Target, a response regulatory domain-containing protein from Bacteria candidate phyla: MKHILLVDDEPELLQMLSSHFADRYTIDTATSSAAAVARFIQRRPDVVFLDVNMPGTSGVHVLKLFQEADPRVPVIMVTANSEIRIADECLKSGAFGWVPKPPRLVYMDHMAAMAMDQRRK
Starting binder, a 76-residue minibinder: NSKQSVIWPGGSVTVDLAEFESEAHKQDVRDIVSAAEALRRRGADRDLRIDARYFLDWLAENAGPNVTVTVVRNDQ

Predicted starting complex, target first:
Amino acid sequence: MKHILLVDDEPELLQMLSSHFADRYTIDTATSSAAAVARFIQRRPDVVFLDVNMPGTSGVHVLKLFQEADPRVPVIMVTANSEIRIADECLKSGAFGWVPKPPRLVYMDHMAAMAMDQRRK
Amino acid sequence: NSKQSVIWPGGSVTVDLAEFESEAHKQDVRDIVSAAEALRRRGADRDLRIDARYFLDWLAENAGPNVTVTVVRNDQ
């Protein structure tokens, strides 16, 4: 089963997304940048959904660290509308794509599938 | 003992959890240190160095003025 890491500081959002993906993917969750880094480094996911705006360390910093650790793992940024400029910076830094908040589940499915197809390369 | 360390080839960094006031910060430290210990056990030195650098950056942003950060470098 392919493995998704979900990173967001809103536990209810993570629970909803986890329930959505759980029948198709193995799911790890993190509510902080430190937890996200710890999970990524210990067990590589096949795809990451990464909130841009988290306490502690910015999502952009976490993206760059994930790219350094394993550039083959696609990272999809999750952004609020007010953060669209930051999403563009993330794409320039190697993010696979971005998903606006509130995330639409059908679009999350589409992005996960696209990112996993790209991993084959 | 409330001391927490990340140890990698060429150095270490140590903090004392008792000096942190935020329980969320204490848990973040535990997560980083636990990942480092697992990486060290399996010889994943490149990833261990990445975890260690993240920890130093994290401490610079999140450790309050009362937190003592002890850094040792062994490869000078």

Response regulator domains of this kind typically receive a phosphate signal in bacterial two-component systems. The binding site studied here is a surface formed by two target helices and nearby loops. One helix contributes Ser33, Ala34, Ala35, Val37, Ala38, Arg39, Ile41 and Gln42; the other contributes His61, Leu65, Glu68 and Ala69. Ser32, Arg44, Gly56 and Thr57 lie in loops. The surface is therefore mostly small and apolar, with charged residues around it.

The binder meets it with two helices. On helix 1, Asp28 hydrogen-bonds to target Ser32, Ile32 packs on target Ala34, and binder Ala35 sits against target Ala38 and Gln42. Leu39 packs on target Ile41, and Arg42 hydrogen-bonds to the target backbone at Ile41 and Gln42. On helix 2, Arg46 hydrogen-bonds to the backbone of target Glu68 and Ala69, while Asp47 and Arg53 form salt bridges with target Arg44 and Glu68. Ile50 covers target Leu65, Glu68 and Ala69, and Tyr54 reaches across both target helices.

Structures and rankings alike are computed, from scored models of the interface, and none of this is measured. A higher rank means stronger predicted binding. Each mutant is built on the best design so far, called the parent, and replaces it only by ranking higher.

### Mutant 1: D31E

Helix 1 carries Asp31 near the small residues of the target, and the replacement lengthens this acid by one carbon while keeping its charge. The mutant ranks higher and becomes the parent. Asp31 makes only marginal contact with target Ala34, Ala35 and Ala38. Glu31 packs on target Ala35 and forms a salt bridge with target Arg39. The likely benefit is reach: the longer side chain brings the negative charge to a positive partner. Elsewhere, Ile50 also gains a contact with target Ile41.

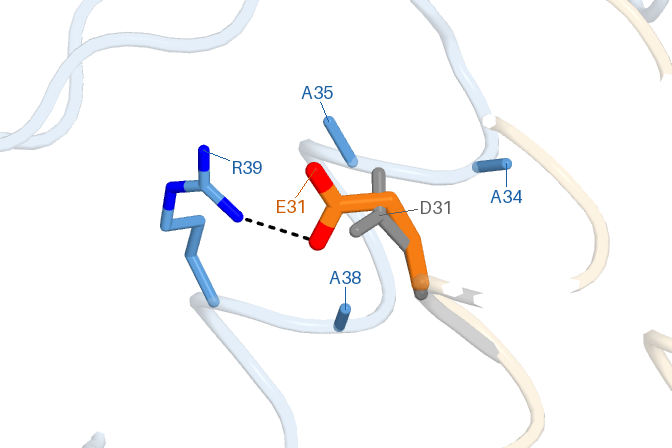
D31E, with the old side chain in gray, the new one in orange, and target residues Ala34, Ala35, Ala38 and Arg39 in blue. Dashes in these pictures mark polar contacts in a single prediction; a bond that most other predictions lack is treated as absent in the text.

### Mutant 2: A38R

Binder Ala38, also on helix 1, gives way to a long, positively charged arginine. This mutant ranks far lower, so the parent stays. Ala38 has only a slight contact with target Gln42, so little is lost with the alanine itself. The model does not place the mutant reliably, which leaves the new contacts unreadable. Bulk and charge at a tight spot may be the problem.

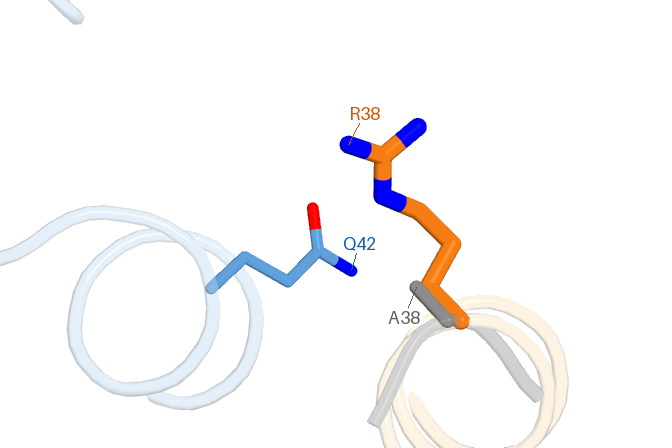
A38R beside target Gln42.

### Mutant 3: E31W

The newly gained Glu31 is exchanged for tryptophan, which is large, aromatic and uncharged. The result ranks far lower, and Glu31 is kept. In the parent, Glu31 packs on target Ala35 and pairs with target Arg39. Tryptophan cannot make that salt bridge, and its loss probably contributes. No trustworthy placement emerges for the mutant, so how the ring would sit is unknown.

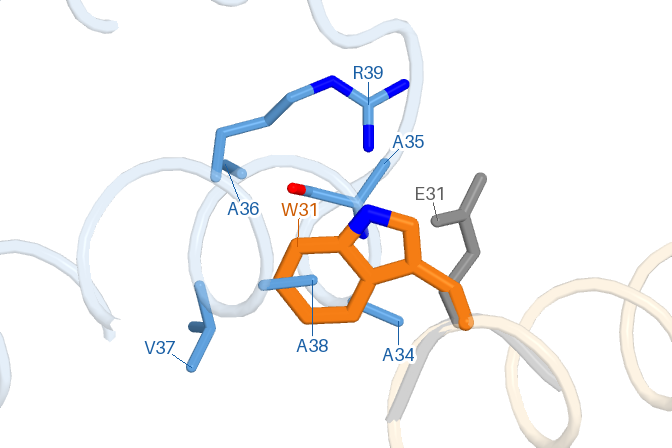
E31W laid onto the parent's pose, with target residues Ala34 to Arg39.

### Mutant 4: I50S

On helix 2, Ile50 becomes serine, a smaller and polar residue. The mutant ranks far lower and is dropped. The parent's Ile50 packs on target Ile41, Leu65 and Ala69, a largely apolar group. Serine offers less surface and a hydroxyl in place of hydrocarbon, which plausibly weakens this patch. The modelled complex is too uncertain to show what serine touches.

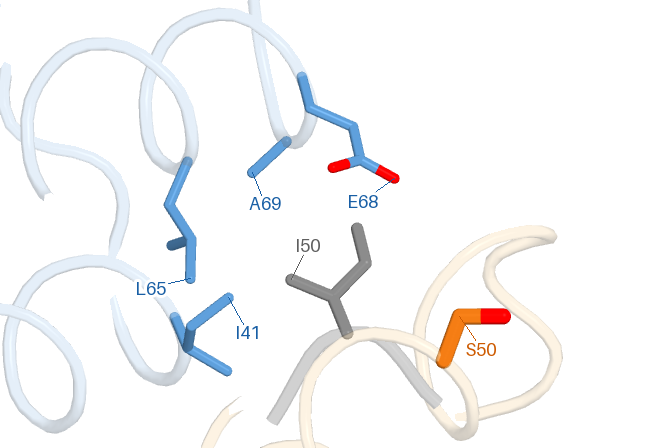
I50S laid onto the parent's pose, near target Ile41, Leu65, Glu68 and Ala69.

### Mutant 5: D28F + A35E + E61Q

Three replacements arrive together: an acid to an aromatic and a small residue to an acid on helix 1, and an acid to its neutral amide on helix 2. Together they rank far lower, and the parent is unchanged. Asp28 hydrogen-bonds to target Ser32 and packs on target Ala34, binder Ala35 packs on target Ala38 and Gln42, and Glu61 only brushes target Gly56. Phenylalanine cannot supply Asp28's hydrogen bond, which may matter. With no dependable pose and three changes at once, the blame cannot be divided.

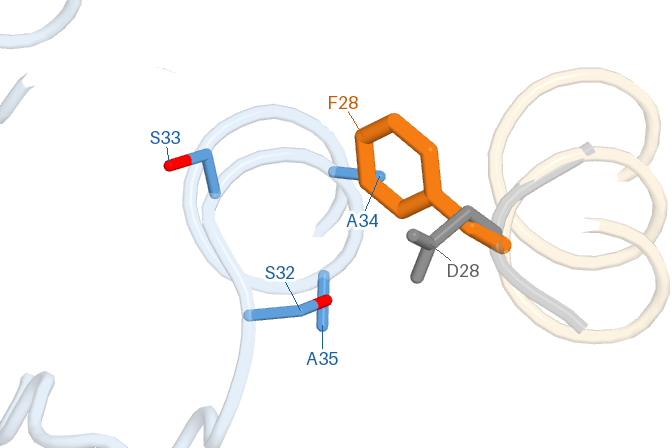
D28F laid onto the parent's pose, with target residues Ser32, Ser33, Ala34 and Ala35.

### Mutant 6: Y54F

Tyr54 on helix 2 loses its hydroxyl and keeps its aromatic ring. The mutant ranks higher, and Phe54 joins Glu31 in the parent. Tyr54 packs on target Ser33, Ala34, Val37, His61 and Leu65, and hydrogen-bonds to the backbone of target Ala34. Phe54 gives up that hydrogen bond, keeps all the packing and adds contact with target Thr57. A plausible reading is that the ring does most of the work here, and that a polar hydroxyl is not worth its cost in mainly apolar surroundings.

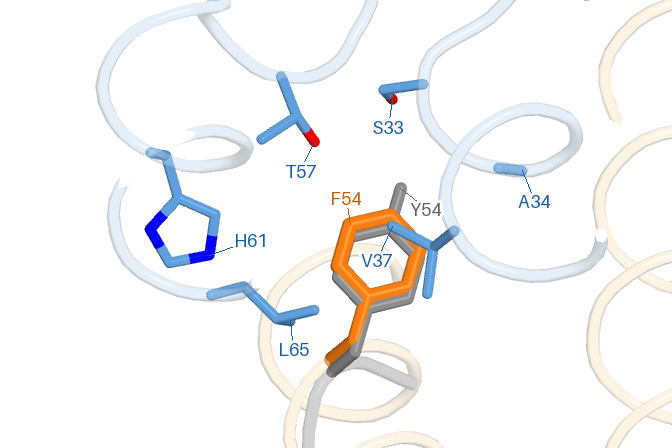
Y54F among target residues Ser33, Ala34, Val37, Thr57, His61 and Leu65.

### Mutant 7: E31Y

Position 31 is changed again, this time from glutamate to tyrosine, a smaller aromatic than tryptophan and one with a hydroxyl. The mutant ranks lower, and Glu31 stays. Tyr31 still packs on target Ala35, but the salt bridge with target Arg39 is gone. Since the packing survives, the missing charge is the likelier reason for the drop.

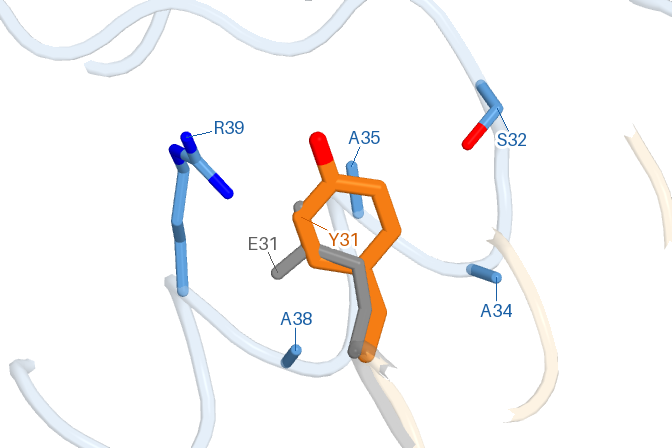
E31Y with target residues Ser32, Ala34, Ala35, Ala38 and Arg39.

### Mutant 8: A38R

The arginine replacement at binder position 38 returns, now on a parent that carries Phe54. It ranks lower, and Ala38 is retained. This time the model does place the side chain: Arg38 packs on target Gln42 and hydrogen-bonds to it, where Ala38 has only a slight contact. The added contacts do not explain the lower rank. They do show that more contacts need not mean stronger predicted binding.

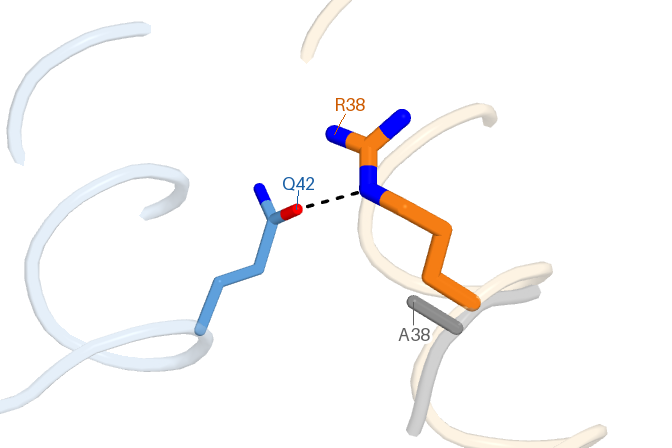
A38R beside target Gln42, on the parent that carries Phe54.

### Mutant 9: L39F + D51E + R53K

One replacement on helix 1 and two on helix 2 each keep the general character of the residue: apolar for apolar, acid for acid, base for base. The combination ranks far lower, leaving the parent as it is. Leu39 packs on target Ile41, Asp51 lies at the edge of target Val37 and Ile41, and Arg53 forms a salt bridge with target Glu68. Changes of size and shape may disturb a close fit, but the modelled pose is unreliable and no single replacement can be singled out.

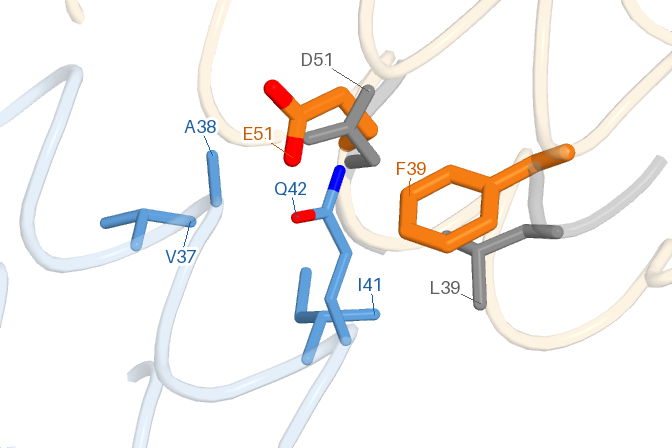
L39F and D51E near target residues Val37, Ala38, Ile41 and Gln42.

### Mutant 10: D45K

At Asp45, on helix 2, a negative charge becomes a positive one. The mutant ranks lower, and Asp45 remains. Neither residue makes a steady contact with the target, so the contacts do not account for the result. The charge reversal could act at longer range or within the binder, but nothing here settles which.

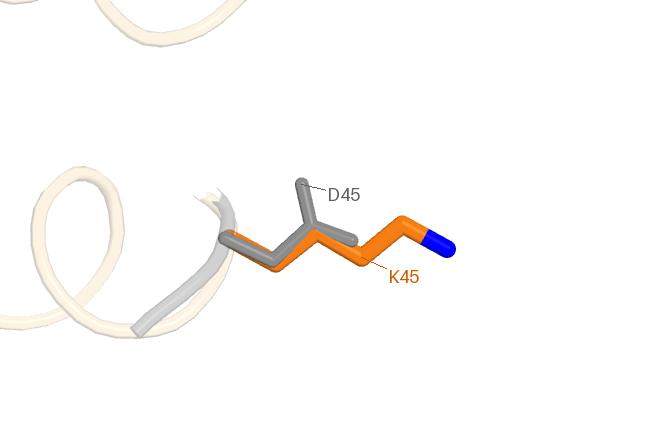
D45K, with no target residue close enough to be drawn.

### Mutant 11: A18S

Ala18 sits in a binder loop, and serine adds a single hydroxyl. The mutant ranks level with the parent, which is kept. Neither side chain has a steady contact with the target, so a small change here would be expected to matter little.

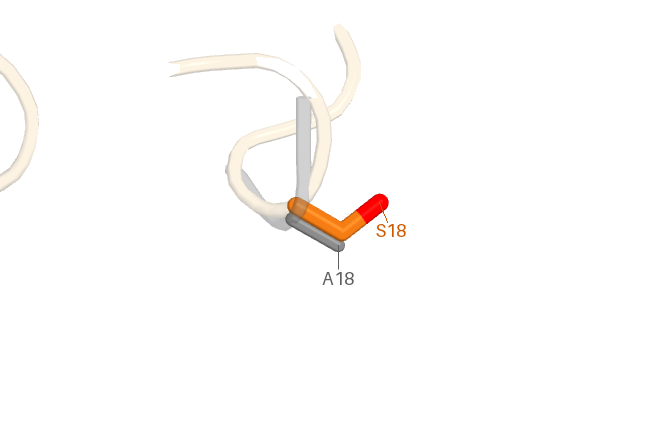
A18S, with no target residue close enough to be drawn.

### Mutant 12: V6I + A44E + D51L

Val6 on strand 1 gains a carbon, Ala44 in a loop becomes an acid, and Asp51 on helix 2 becomes an apolar leucine. The combination ranks higher, and all three replacements enter the parent beside Glu31 and Phe54. Positions 6 and 44 have no steady target contact before or after. At position 51, a marginal contact with target Val37 and Ile41 becomes firm packing on Ile41, while Ile50 loses its own contact with that residue. Leucine suits an apolar neighbor better than a charged acid does, so D51L may well contribute, but its share is not isolated.

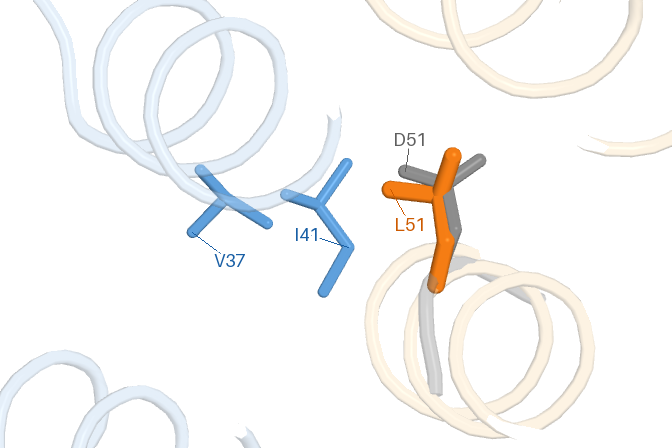
D51L with target residues Val37 and Ile41.

### Mutant 13: I32P + D47P + I50V

Proline enters both helices, at positions 32 and 47, and Ile50 is trimmed to valine. This mutant ranks far lower, and the parent holds. Ile32 packs on target Ala34, Asp47 packs on target Ile41 and pairs with target Arg44, and Ile50 packs on target Leu65, Glu68 and Ala69. Proline tends to disrupt helices and cannot carry Asp47's charge, so the prolines are natural suspects. Still, the pose is not dependable and the three effects remain tangled.

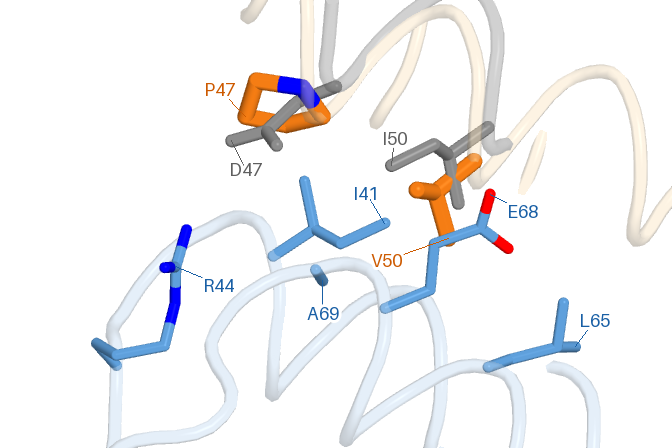
I50V and D47P laid out against target residues Ile41, Arg44, Leu65, Glu68 and Ala69.

### Mutant 14: F54V

Phe54 is cut down to valine, still apolar but much smaller and no longer aromatic. The mutant ranks far lower, so Phe54 stays. Val54 still packs on target Ala34, Val37 and Leu65 but loses Ser33 and His61. Other contacts go too: Asp28 with target Ala34, Arg46 with the backbone of target Ala69, and Ile50 with target Leu65. New contacts from Leu51 to target Ala38 and from Glu61 to target Gly56 do not make up for this. The smaller side chain probably leaves the site underfilled.

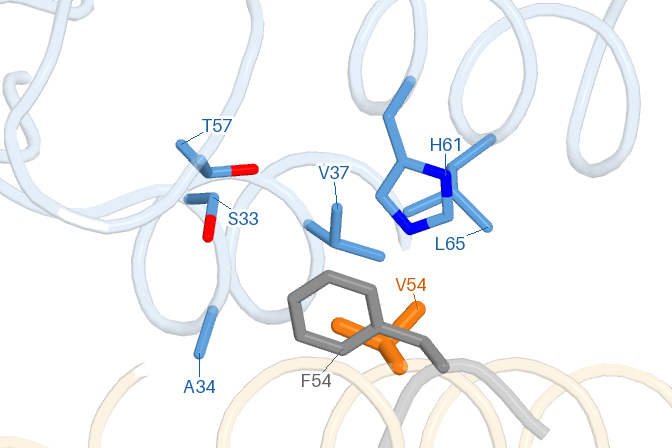
F54V among target residues Ser33, Ala34, Val37, Thr57, His61 and Leu65.

### Mutant 15: A35S

Binder Ala35, on helix 1, gains a hydroxyl as serine. The mutant ranks lower, and alanine is kept. Ser35 still packs on target Ala38 and Gln42; its side chain hydrogen-bonds to the backbone of target Ala38, and its own backbone hydrogen-bonds to target Gln42. Meanwhile, Leu51 loses its packing on target Ile41. That lost apolar contact may outweigh the polar gains.

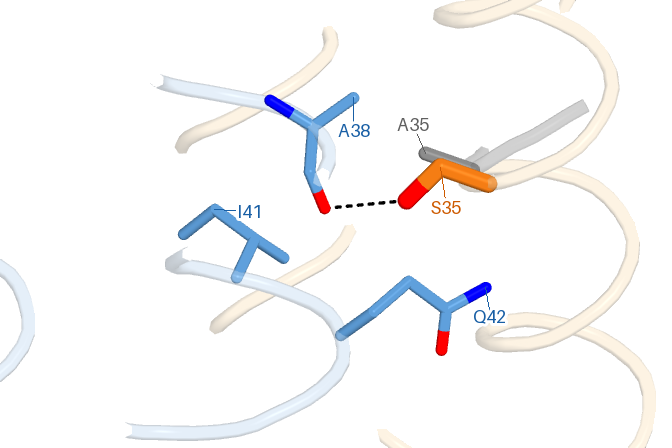
A35S with target residues Ala38, Ile41 and Gln42.

### Mutant 16: R53N + F54Q + E61Q

Three neighboring stretches of helix 2 change: a base and an acid both become neutral amides, and the aromatic Phe54 becomes polar glutamine. Together they rank far lower, and the parent stands. Arg53 has its salt bridge with target Glu68, Phe54 its broad packing on target Ser33, Ala34, Val37, His61 and Leu65, and Glu61 a faint contact with target Gly56. Losing the charge at 53 and the ring at 54 could each hurt, but the model gives no reliable pose and the set cannot be separated.

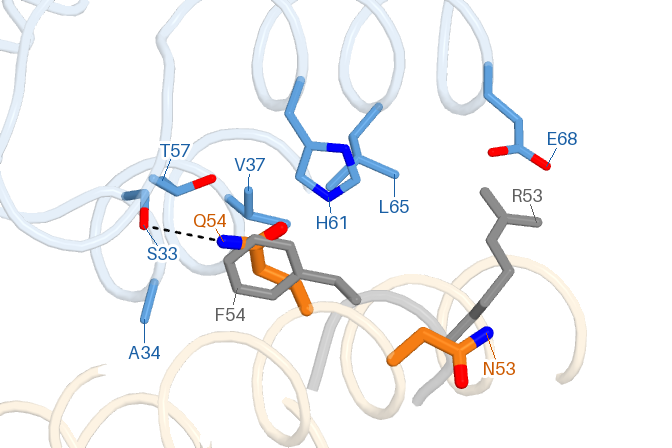
F54Q and R53N near target residues Ser33, Ala34, Val37, Thr57, His61, Leu65 and Glu68.

### The final design

The best design carries V6I + D31E + A44E + D51L + Y54F and ranks far higher than the starting binder: NSKQSIIWPGGSVTVDLAEFESEAHKQDVREIVSAAEALRRRGEDRDLRILARFFLDWLAENAGPNVTVTVVRNDQ

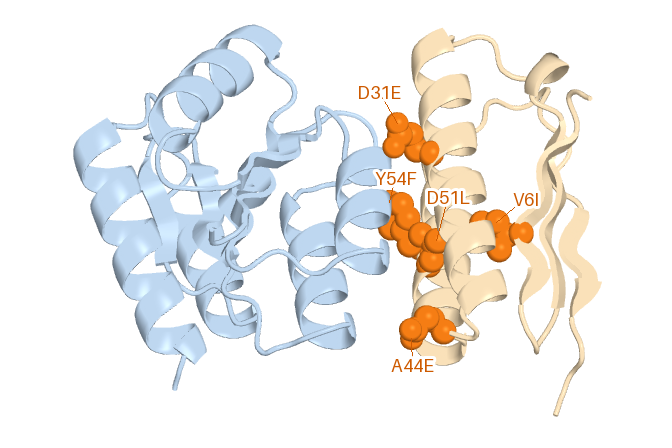
The whole final complex, with the target in pale blue, the binder in pale orange, and the side chains that differ from the start as orange spheres.

### What this target wants from a binder

The predictions favor a two-helix binder with an apolar core and charges placed to meet the target's own. Position 54 needs a large aromatic: phenylalanine ranks above tyrosine, and valine falls far behind. Position 50 favors a bulky apolar residue, since serine alone ranks far lower. Position 51 probably suits leucine against target Ile41, although that replacement came with two others.

Position 31 wants an acid long enough to reach target Arg39; glutamate ranks above aspartate, tyrosine and tryptophan. Binder positions 35 and 38 favor alanine, as serine at 35 and arginine at 38 both rank lower even while adding hydrogen bonds.

Asp28, Arg42, Arg46, Asp47 and Arg53 supply the polar contacts, while Ile32 and Leu39 add apolar ones. None of these is tested alone, so keeping them is a cautious choice rather than a demonstrated need. What the predictions advise against is shrinking the aromatic at 54, putting a polar residue at 50, giving up the acid at 31, and judging a replacement by its count of new contacts. Residues away from the interface also deserve care: A18S changes nothing noticeable, yet D45K ranks lower for reasons the contacts do not show.